# A nanobody against a bacterial acetyltransferase

The target is a putative colanic acid biosynthesis acetyltransferase from bacteria, or possibly one domain of it. The site spans several strands and loops, including a stretch near the C-terminus.

Target sequence: MLKLFGAKLGRHVHVYPAARIWAPWNLEVGNHVGIADGVTVYNMEKIRIGDYCVISQGAHLCGGSHDYNSENFQLIAAPIILEASVWVCAEAFIAPDVKIARGAVIGARSVVTRSLPDPWTVYAGMPARKIGERVKHER

The binder is a 116-residue nanobody, with binding loops CDR1, CDR2 and CDR3.

Starting sequence: QVQLQESGGGLVQPGGSLRLSCAASGDTSGINAVGWYRQSPGKQRELVATIFSGGVRVHVYSVKGRFTISRENAKNAWYLQMNSLKPEDTGVYYCHAESMRGPMSWGQGTQVTVSS

Predicted structure:
């Protein structure tokens, strides 16, 4: 798995073949994590994915952008932190400098531009807003 | 490819109940989450509830306490139990499967009409 060279991975991590990871040495992943086909991990700064996270098809973890206000148009990178049990649904976009609380669900095609502090909460939209709660009654 | 078929819709009075079913066929091995969405005329599809492969359930605020998503593992079937139905719940209900690989799938929809 040379595309993951230098990554820190826990046990039972499944990175599907069509996922794209730009800088594996900046990627830390806990246990029981799935990263689906078509996911892009653009990690110019560290991206940390907690235990039991799922990153669904086509989601984009965008850890860097250009500072159009700087005189030299430099790349700005900032970390993304997904706490445990976060589910990033299909084609969602996560901006740099975002921390997502334990158990949160990011709805499909949502755009997350700011940290989402409420655990066990469903966020969706462009930009993402609270739309519901995650209820665990299963085993 | 996964194919989804919804059933169980119909006409019901306010306060009534319906149970929607979503049956999957084809290559279901990669299904990671199934959600129910609804669409009123002239509006975009909106999420109602999702159940993930680990058993975690999500319900949006507007249906919390009234709707329950569930699945029957042996049958590749998912259900939406809808209680205390209101006219605002009227719409076409679709099930949607997310998978870790291959294309995502939508069913064709089942109509739910809540009116007196």
């Amino acid at each position: 798995m040379l595309k993951l060279f230098g990554a820190k991975l826990g046990r039972h991590v499944h990175v599907y073949p069509a996922a794209r990871i730009w800088a594996p040495w900046n990627l830390e992943v806990g246990n029981h994590v799935g990263i689906a086909d078509g996911v892009t991990v653009y990690n110019m700064e560290k991206i940390r994915i907690g235990d039991y996270c799922v990153i669904s098809q086509g989601a984009h973890l965008c850890g860097g952008s250009h500072d159009y206000n700087s005189e030299n148009f430099q790349l700005i990178a900032a970390p993304i932190i997904l706490e445990a049990s976060v589910w990033v649904c299909a084609e969602a976009f996560i901006a740099p400098d975002v921390k997502i609380a334990r158990g949160a669900v990011i709805g499909a095609r949502s755009v997350v531009t700011r940290s989402l502090p409420d655990p066990w909460t469903v966020y969706a939209g462009m930009p993402a807003r609270k739309i519901g709660e995650r209820v665990k009654h299963e085993r | 490819q996964v194919q989804l078929q919804e059933s169980g819709g119909g006409l019901v009075q306010p306060g009534g109940s319906l149970r929607l079913s979503c049956a999957a066929s084809g290559d279901t091995s990669g299904i990671n989450a199934v959600g129910w969405y609804r669409q009123s005329p002239g509006k975009q599809r909106e999420l109602v509830a999702t159940i993930f492969s680990g058993g975690v359930r999500v319900h949006v605020y507007s249906v919390k306490g009234r709707f329950t998503i569930s699945r029957e593992n042996a049958k590749n079937a998912w259900y939406l139990q809808m209680n205390s139905l209101k006219p605002e719940d009227t719409g076409v209900y679709y099930c949607h499967a997310e998978s870790m690989r291959g294309p995502m799938s939508w069913g064709q929809g089942t109509q739910v009409t809540v009116s007196s």

Numbering is sequential along each chain, with no antibody scheme. Every structure and outcome here is a computer prediction, and none has been measured. Replacements are always in the binder, and each trial is made on the current lead, initially the starting design.

## The CDR3 tip and the patch around target Trp87

In CDR3, Met100 lies against target Tyr16, Gly34, Ile35, Ala36 and Val54, while Arg101 rests on Tyr16. Do M100W and R101H together leave predicted binding intact?

Yes, and they improve it, so both enter the current lead. Trp100 covers much the same patch and keeps the backbone hydrogen bond to target Asp37, while His101 only grazes the target. A broad ring may suit a surface of small residues, though this trial cannot divide the credit.

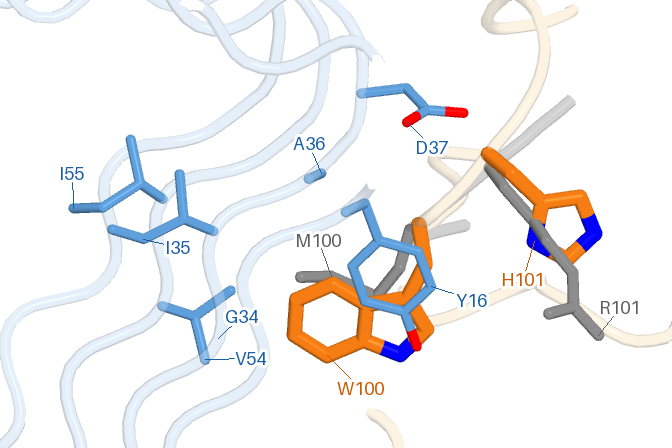
M100W and R101H beside target Tyr16, Ala36 and Val54, with old side chains gray, new ones orange and target residues blue. The close-ups each come from a single predicted structure, whose polar contacts are dashed; the description keeps to bonds found in a majority of the models.

Phe52 in CDR2 contacts target Trp87, Cys89 and Val105. Is predicted binding preserved, improved or reduced following F52V?

Reduced, and the model cannot place the binder reliably. Valine is probably too short to span this hydrophobic patch.

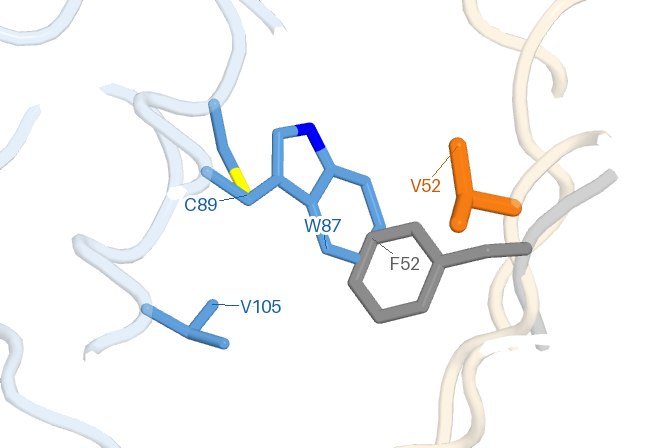
F52V with target Trp87, Cys89 and Val105.

Return to Trp100, spread between target Tyr16 and Val54. How does W100L compare with the current lead in predicted affinity?

It falls far short, with no dependable binding geometry. Leucine is hydrophobic too, so shape and reach presumably matter here.

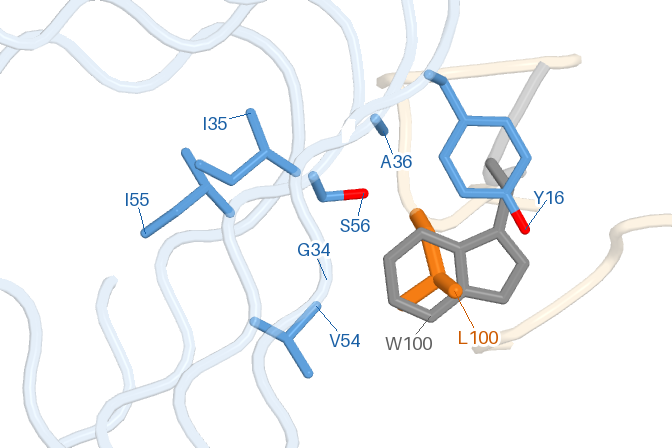
W100L, laid onto the earlier design's pose, near target Tyr16, Ala36 and Val54.

The binder's Ser53 just brushes target Trp87. Does S53R leave modelled binding intact?

No, it impairs binding, and the arrangement becomes uncertain. A long, charged side chain may be hard to accommodate here, but the contacts offer no explanation.

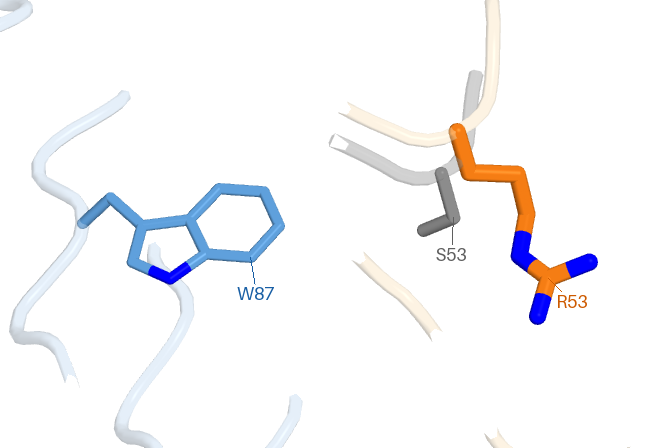
S53R beside target Trp87.

Consider again Trp100, over target Gly34 and Ala36. Is computed binding preserved, improved or reduced with W100F?

Reduced, again without a trustworthy complex. The loss is smaller than with leucine, suggesting that a flat ring helps and tryptophan's larger one helps more.

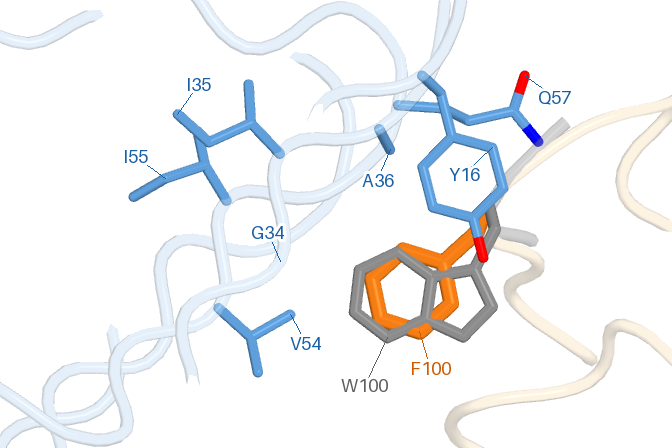
W100F near target Tyr16, Gly34 and Val54.

Phe52 sits on the target's Trp87 patch, and binder Val58 touches target Val122 and Arg134. How does F52V with V58Y compare in expected affinity?

It falls far below the current lead and finds no convincing placement. Since F52V alone costs less, the bulky tyrosine probably adds trouble of its own.

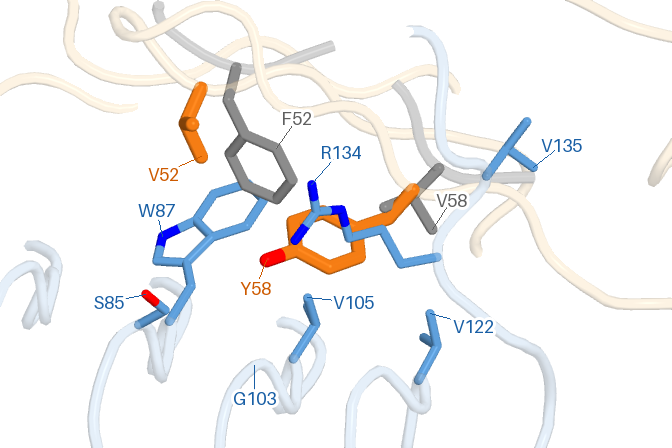
V58Y and F52V among target Trp87, Val105, Val122 and Arg134.

Asn32 in CDR1 shares target Trp87 with Phe52. Do N32F and F52L leave predicted binding intact?

Yes, essentially untouched, and the current lead stays. Leu52 retains only Trp87, whereas Phe32 reaches target Val54, Ser56 and Trp87, and binder Ala33 and Thr50 also meet Trp87. Gains on one side may offset losses on the other.

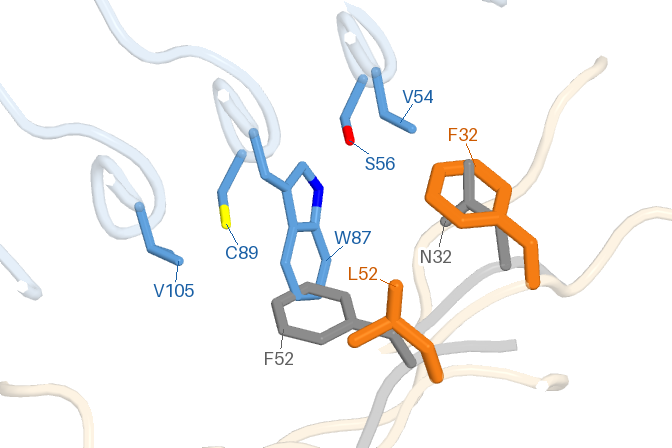
N32F and F52L around target Val54, Trp87 and Val105.

The backbone of binder Ser99 hydrogen-bonds to target Gln57, beside Trp100 on its patch. Is modelled binding preserved, improved or reduced following S99T and W100V?

Greatly reduced, with no reliable placement. Losing the ring could account for this, as the other replacements of Trp100 suggest; threonine's share is unknown.

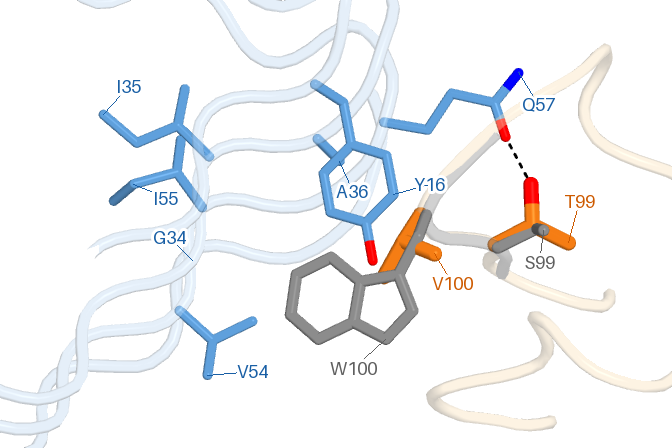
W100V and S99T near target Tyr16, Val54 and Gln57.

## CDR2 and the target's C-terminal stretch

The binder's Val56 makes only glancing contact with target Arg134 and His137. How does V56S compare in predicted affinity?

It far outperforms the current lead and takes its place. The serine hydrogen-bonds to Arg134 and touches target Lys136. Next door, binder Arg57 gains a backbone hydrogen bond to target Val135 and a salt bridge to Glu138. A small hydroxyl seems to suit this charged stretch and let the backbones pair.

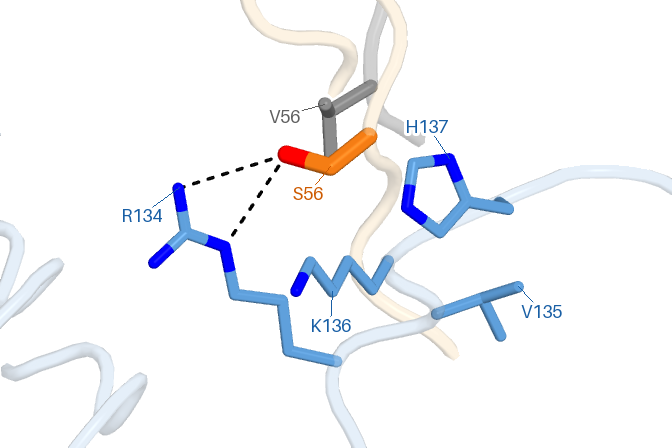
V56S beside target Arg134, Val135, Lys136 and His137.

Binder Ser56 now holds target Arg134. In CDR3, Glu98 hydrogen-bonds to the target's Ser56, Trp87 and Ala90 backbone. Do S56Y and E98W leave computed binding intact?

No, they impair it severely, and no credible complex emerges. Both put large rings where smaller polar groups made hydrogen bonds, so either could be responsible.

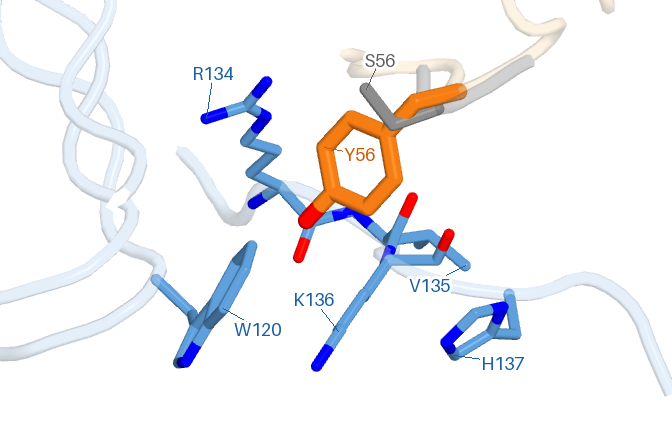
S56Y, laid onto the earlier design's pose, near target Arg134 and Lys136.

Binder Ser53 has no steady partner, and His101 leans on target Tyr16. Is predicted binding preserved, improved or reduced following S53I and H101R?

Reduced. Ile53 reaches target Trp87 and Arg101 touches Tyr16 and Asp37, but binder Arg57 loses its salt bridge and His59 leaves target Val135. Added bulk may shift CDR2, though neither replacement is isolated.

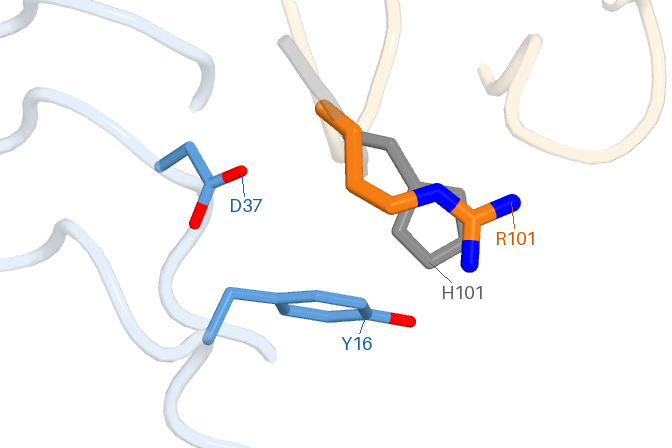
H101R with target Tyr16 and Asp37.

Back to binder Ser56 and its hydrogen bond to target Arg134. How does S56I compare in modelled affinity?

It falls far short of the current lead. Isoleucine touches Arg134 and His137 but cannot form that bond, and binder Arg57 loses its links to target Val135 and Glu138. Like valine, this branched, nonpolar side chain appears to hinder backbone pairing.

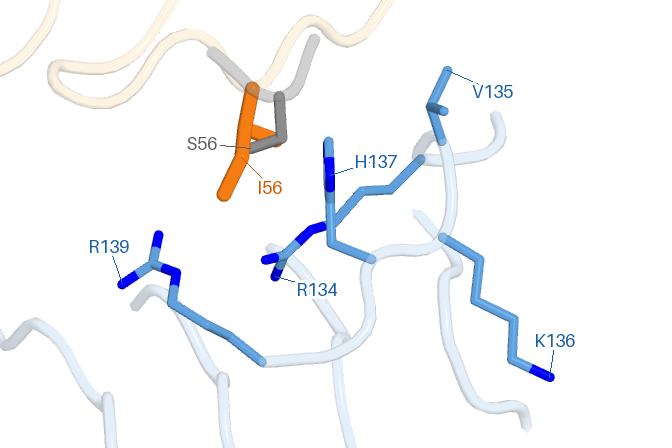
S56I against target Arg134, Val135 and His137.

## CDR3 along the target's loops

Besides its hydrogen bonds, Glu98 lies against target Cys89 and Ala90. Does E98M leave predicted binding intact?

No, it weakens binding greatly and leaves the geometry unresolved. Methionine has similar length but no carboxylate, which points to the hydrogen bonds as the important feature.

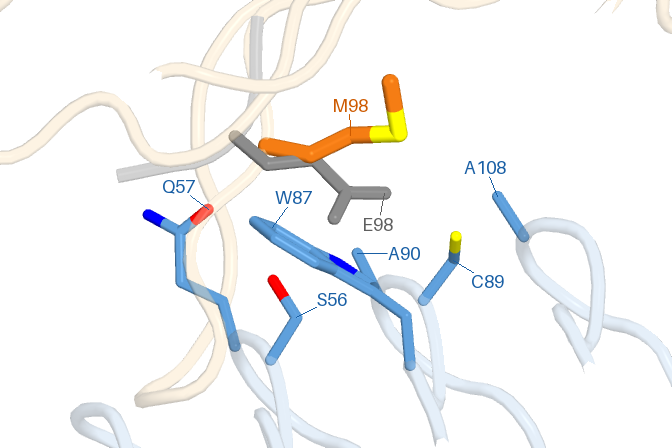
E98M, laid onto the earlier design's pose, among target Ser56, Trp87 and Ala90.

Binder Arg57 pairs with target Val135 and Glu138, while Glu98 holds its polar partners. Is expected binding preserved, improved or reduced following R57F and E98N?

Reduced. Phe57 keeps the backbone bond but forfeits the salt bridge. Asn98 still bonds to target Ser56 and Ala90, though no longer to Trp87. That partial retention may explain why the pair costs less than E98M.

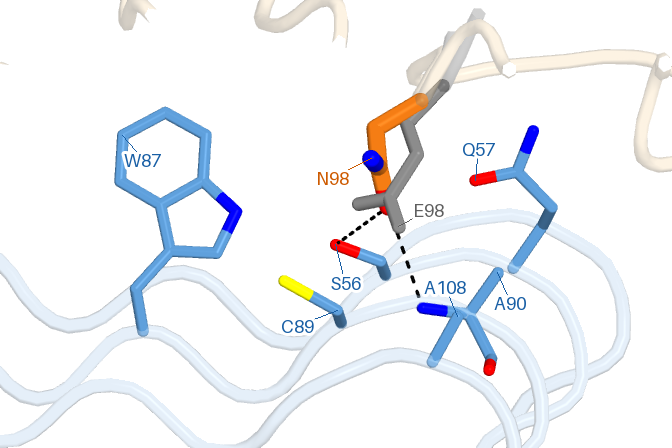
E98N near target Ser56, Trp87 and Ala90.

Asn32 touches target Trp87, and Met104 in CDR3 lies across target Ala90, Glu91 and Arg109. How does N32F with M104R compare in computed affinity?

It trails the current lead by far. Phe32 repeats its earlier contacts and Arg104 forms a salt bridge with Glu91, yet binder Phe52 and Val58 both leave target Val105. The new bridge may not repay that lost packing, but neither replacement can be singled out.

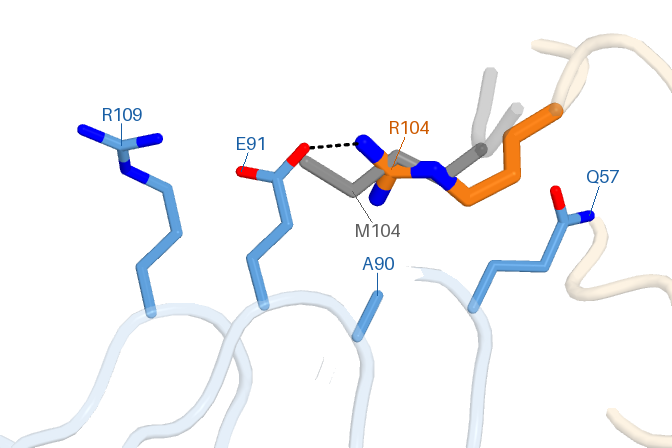
M104R beside target Ala90, Glu91 and Arg109.

His101 rests on target Tyr16, and the backbone of binder Gly102 hydrogen-bonds to target Asp37 and Gln57. Do H101R and G102S leave predicted binding intact?

Yes, and they improve it, becoming part of the current lead. Arg101 lies against target Tyr16 and Pro17 and forms a salt bridge with Asp37. Ser102 only skims Gln57, and the backbone bonds from binder positions 99 and 102 disappear. The charge pair plausibly outweighs them, perhaps with serine reshaping the loop, since Arg101 lacked this bridge beside glycine.

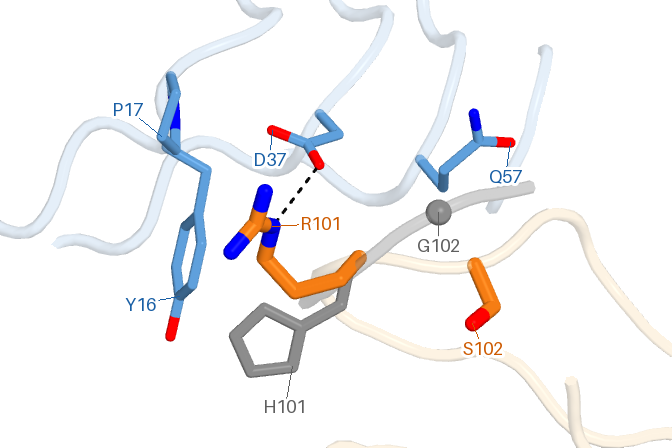
H101R and G102S with target Tyr16, Pro17, Asp37 and Gln57.

## Where CDR2 and CDR3 meet the target

Phe52 spans target Trp87, Cys89 and Val105, and Arg57 now holds only its backbone bond to target Val135. Is modelled binding preserved, improved or reduced following F52I and R57M?

Greatly reduced. Met57 keeps the backbone bond, while Ile52 touches Trp87 alone. Lost aromatic coverage is the likelier cause, although methionine may contribute.

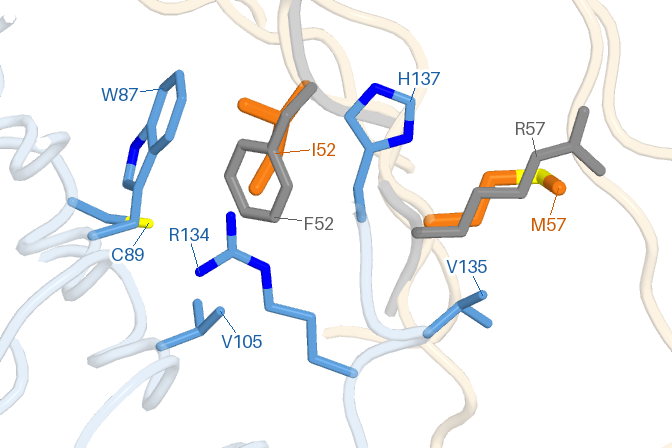
R57M and F52I near target Trp87, Val105 and Val135.

Binder Ser56 bonds to target Arg134, and Glu98 to target Ser56 and Ala90. How does S56A with E98P compare in predicted affinity?

It falls far short of the current lead, and its placement is uncertain. Neither new side chain can make those hydrogen bonds, and proline may also distort CDR3.

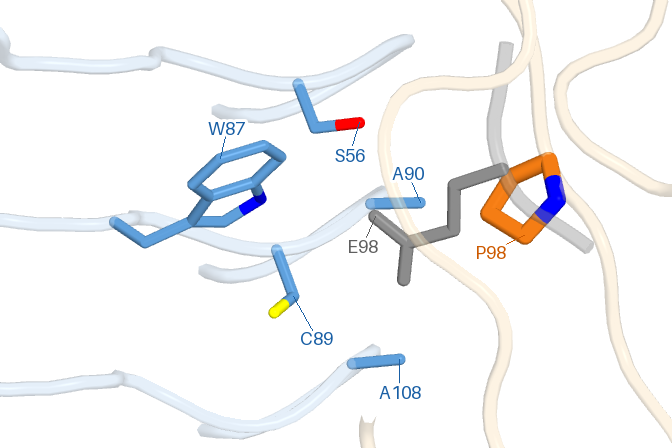
E98P, laid onto the earlier design's pose, near target Ser56, Cys89 and Ala90.

## What this target wants from a binder

The best design overall carries V56S, M100W and G102S, with position 101 back to arginine. It is predicted to bind far better than the start, through a confidently modelled interface.

Final sequence: QVQLQESGGGLVQPGGSLRLSCAASGDTSGINAVGWYRQSPGKQRELVATIFSGGSRVHVYSVKGRFTISRENAKNAWYLQMNSLKPEDTGVYYCHAESWRSPMSWGQGTQVTVSS

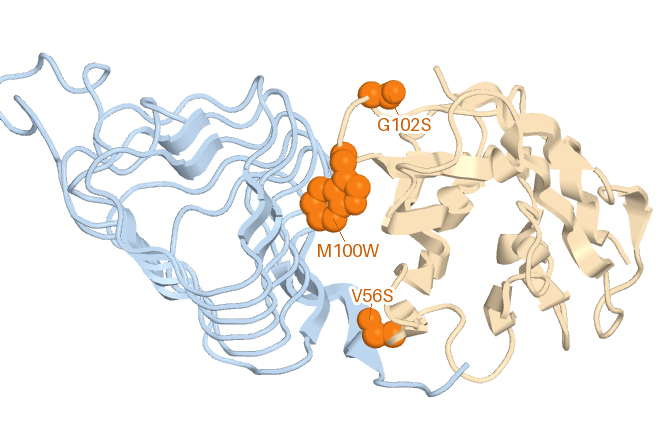
The final complex, with the target pale blue, the binder pale orange and side chains that differ from the start as orange spheres.

The predictions favor large aromatics at two binder positions: Trp100 over the target's Tyr16 and Val54 patch, and Phe52 across target Trp87, Cys89 and Val105. They favor a small hydroxyl at binder position 56 facing target Arg134, and glutamate at 98 bonding to target Ser56 and Ala90. Arg101, alongside Ser102, supplies a charge partner for target Asp37.

Binder Arg57, His59 and Tyr61 pair backbones with the target's C-terminal strand, and Lys64 bridges to target Glu133, though the last three are never varied here.

The predictions argue against smaller side chains at binder position 100, branched hydrophobics at 56 and nonpolar ones at 98. Enlarging Ser53, Val58 or Met104 also looks unpromising, on evidence drawn mostly from paired replacements. Avoid shrinking Phe52 too, which holds level only when a ring is added at position 32.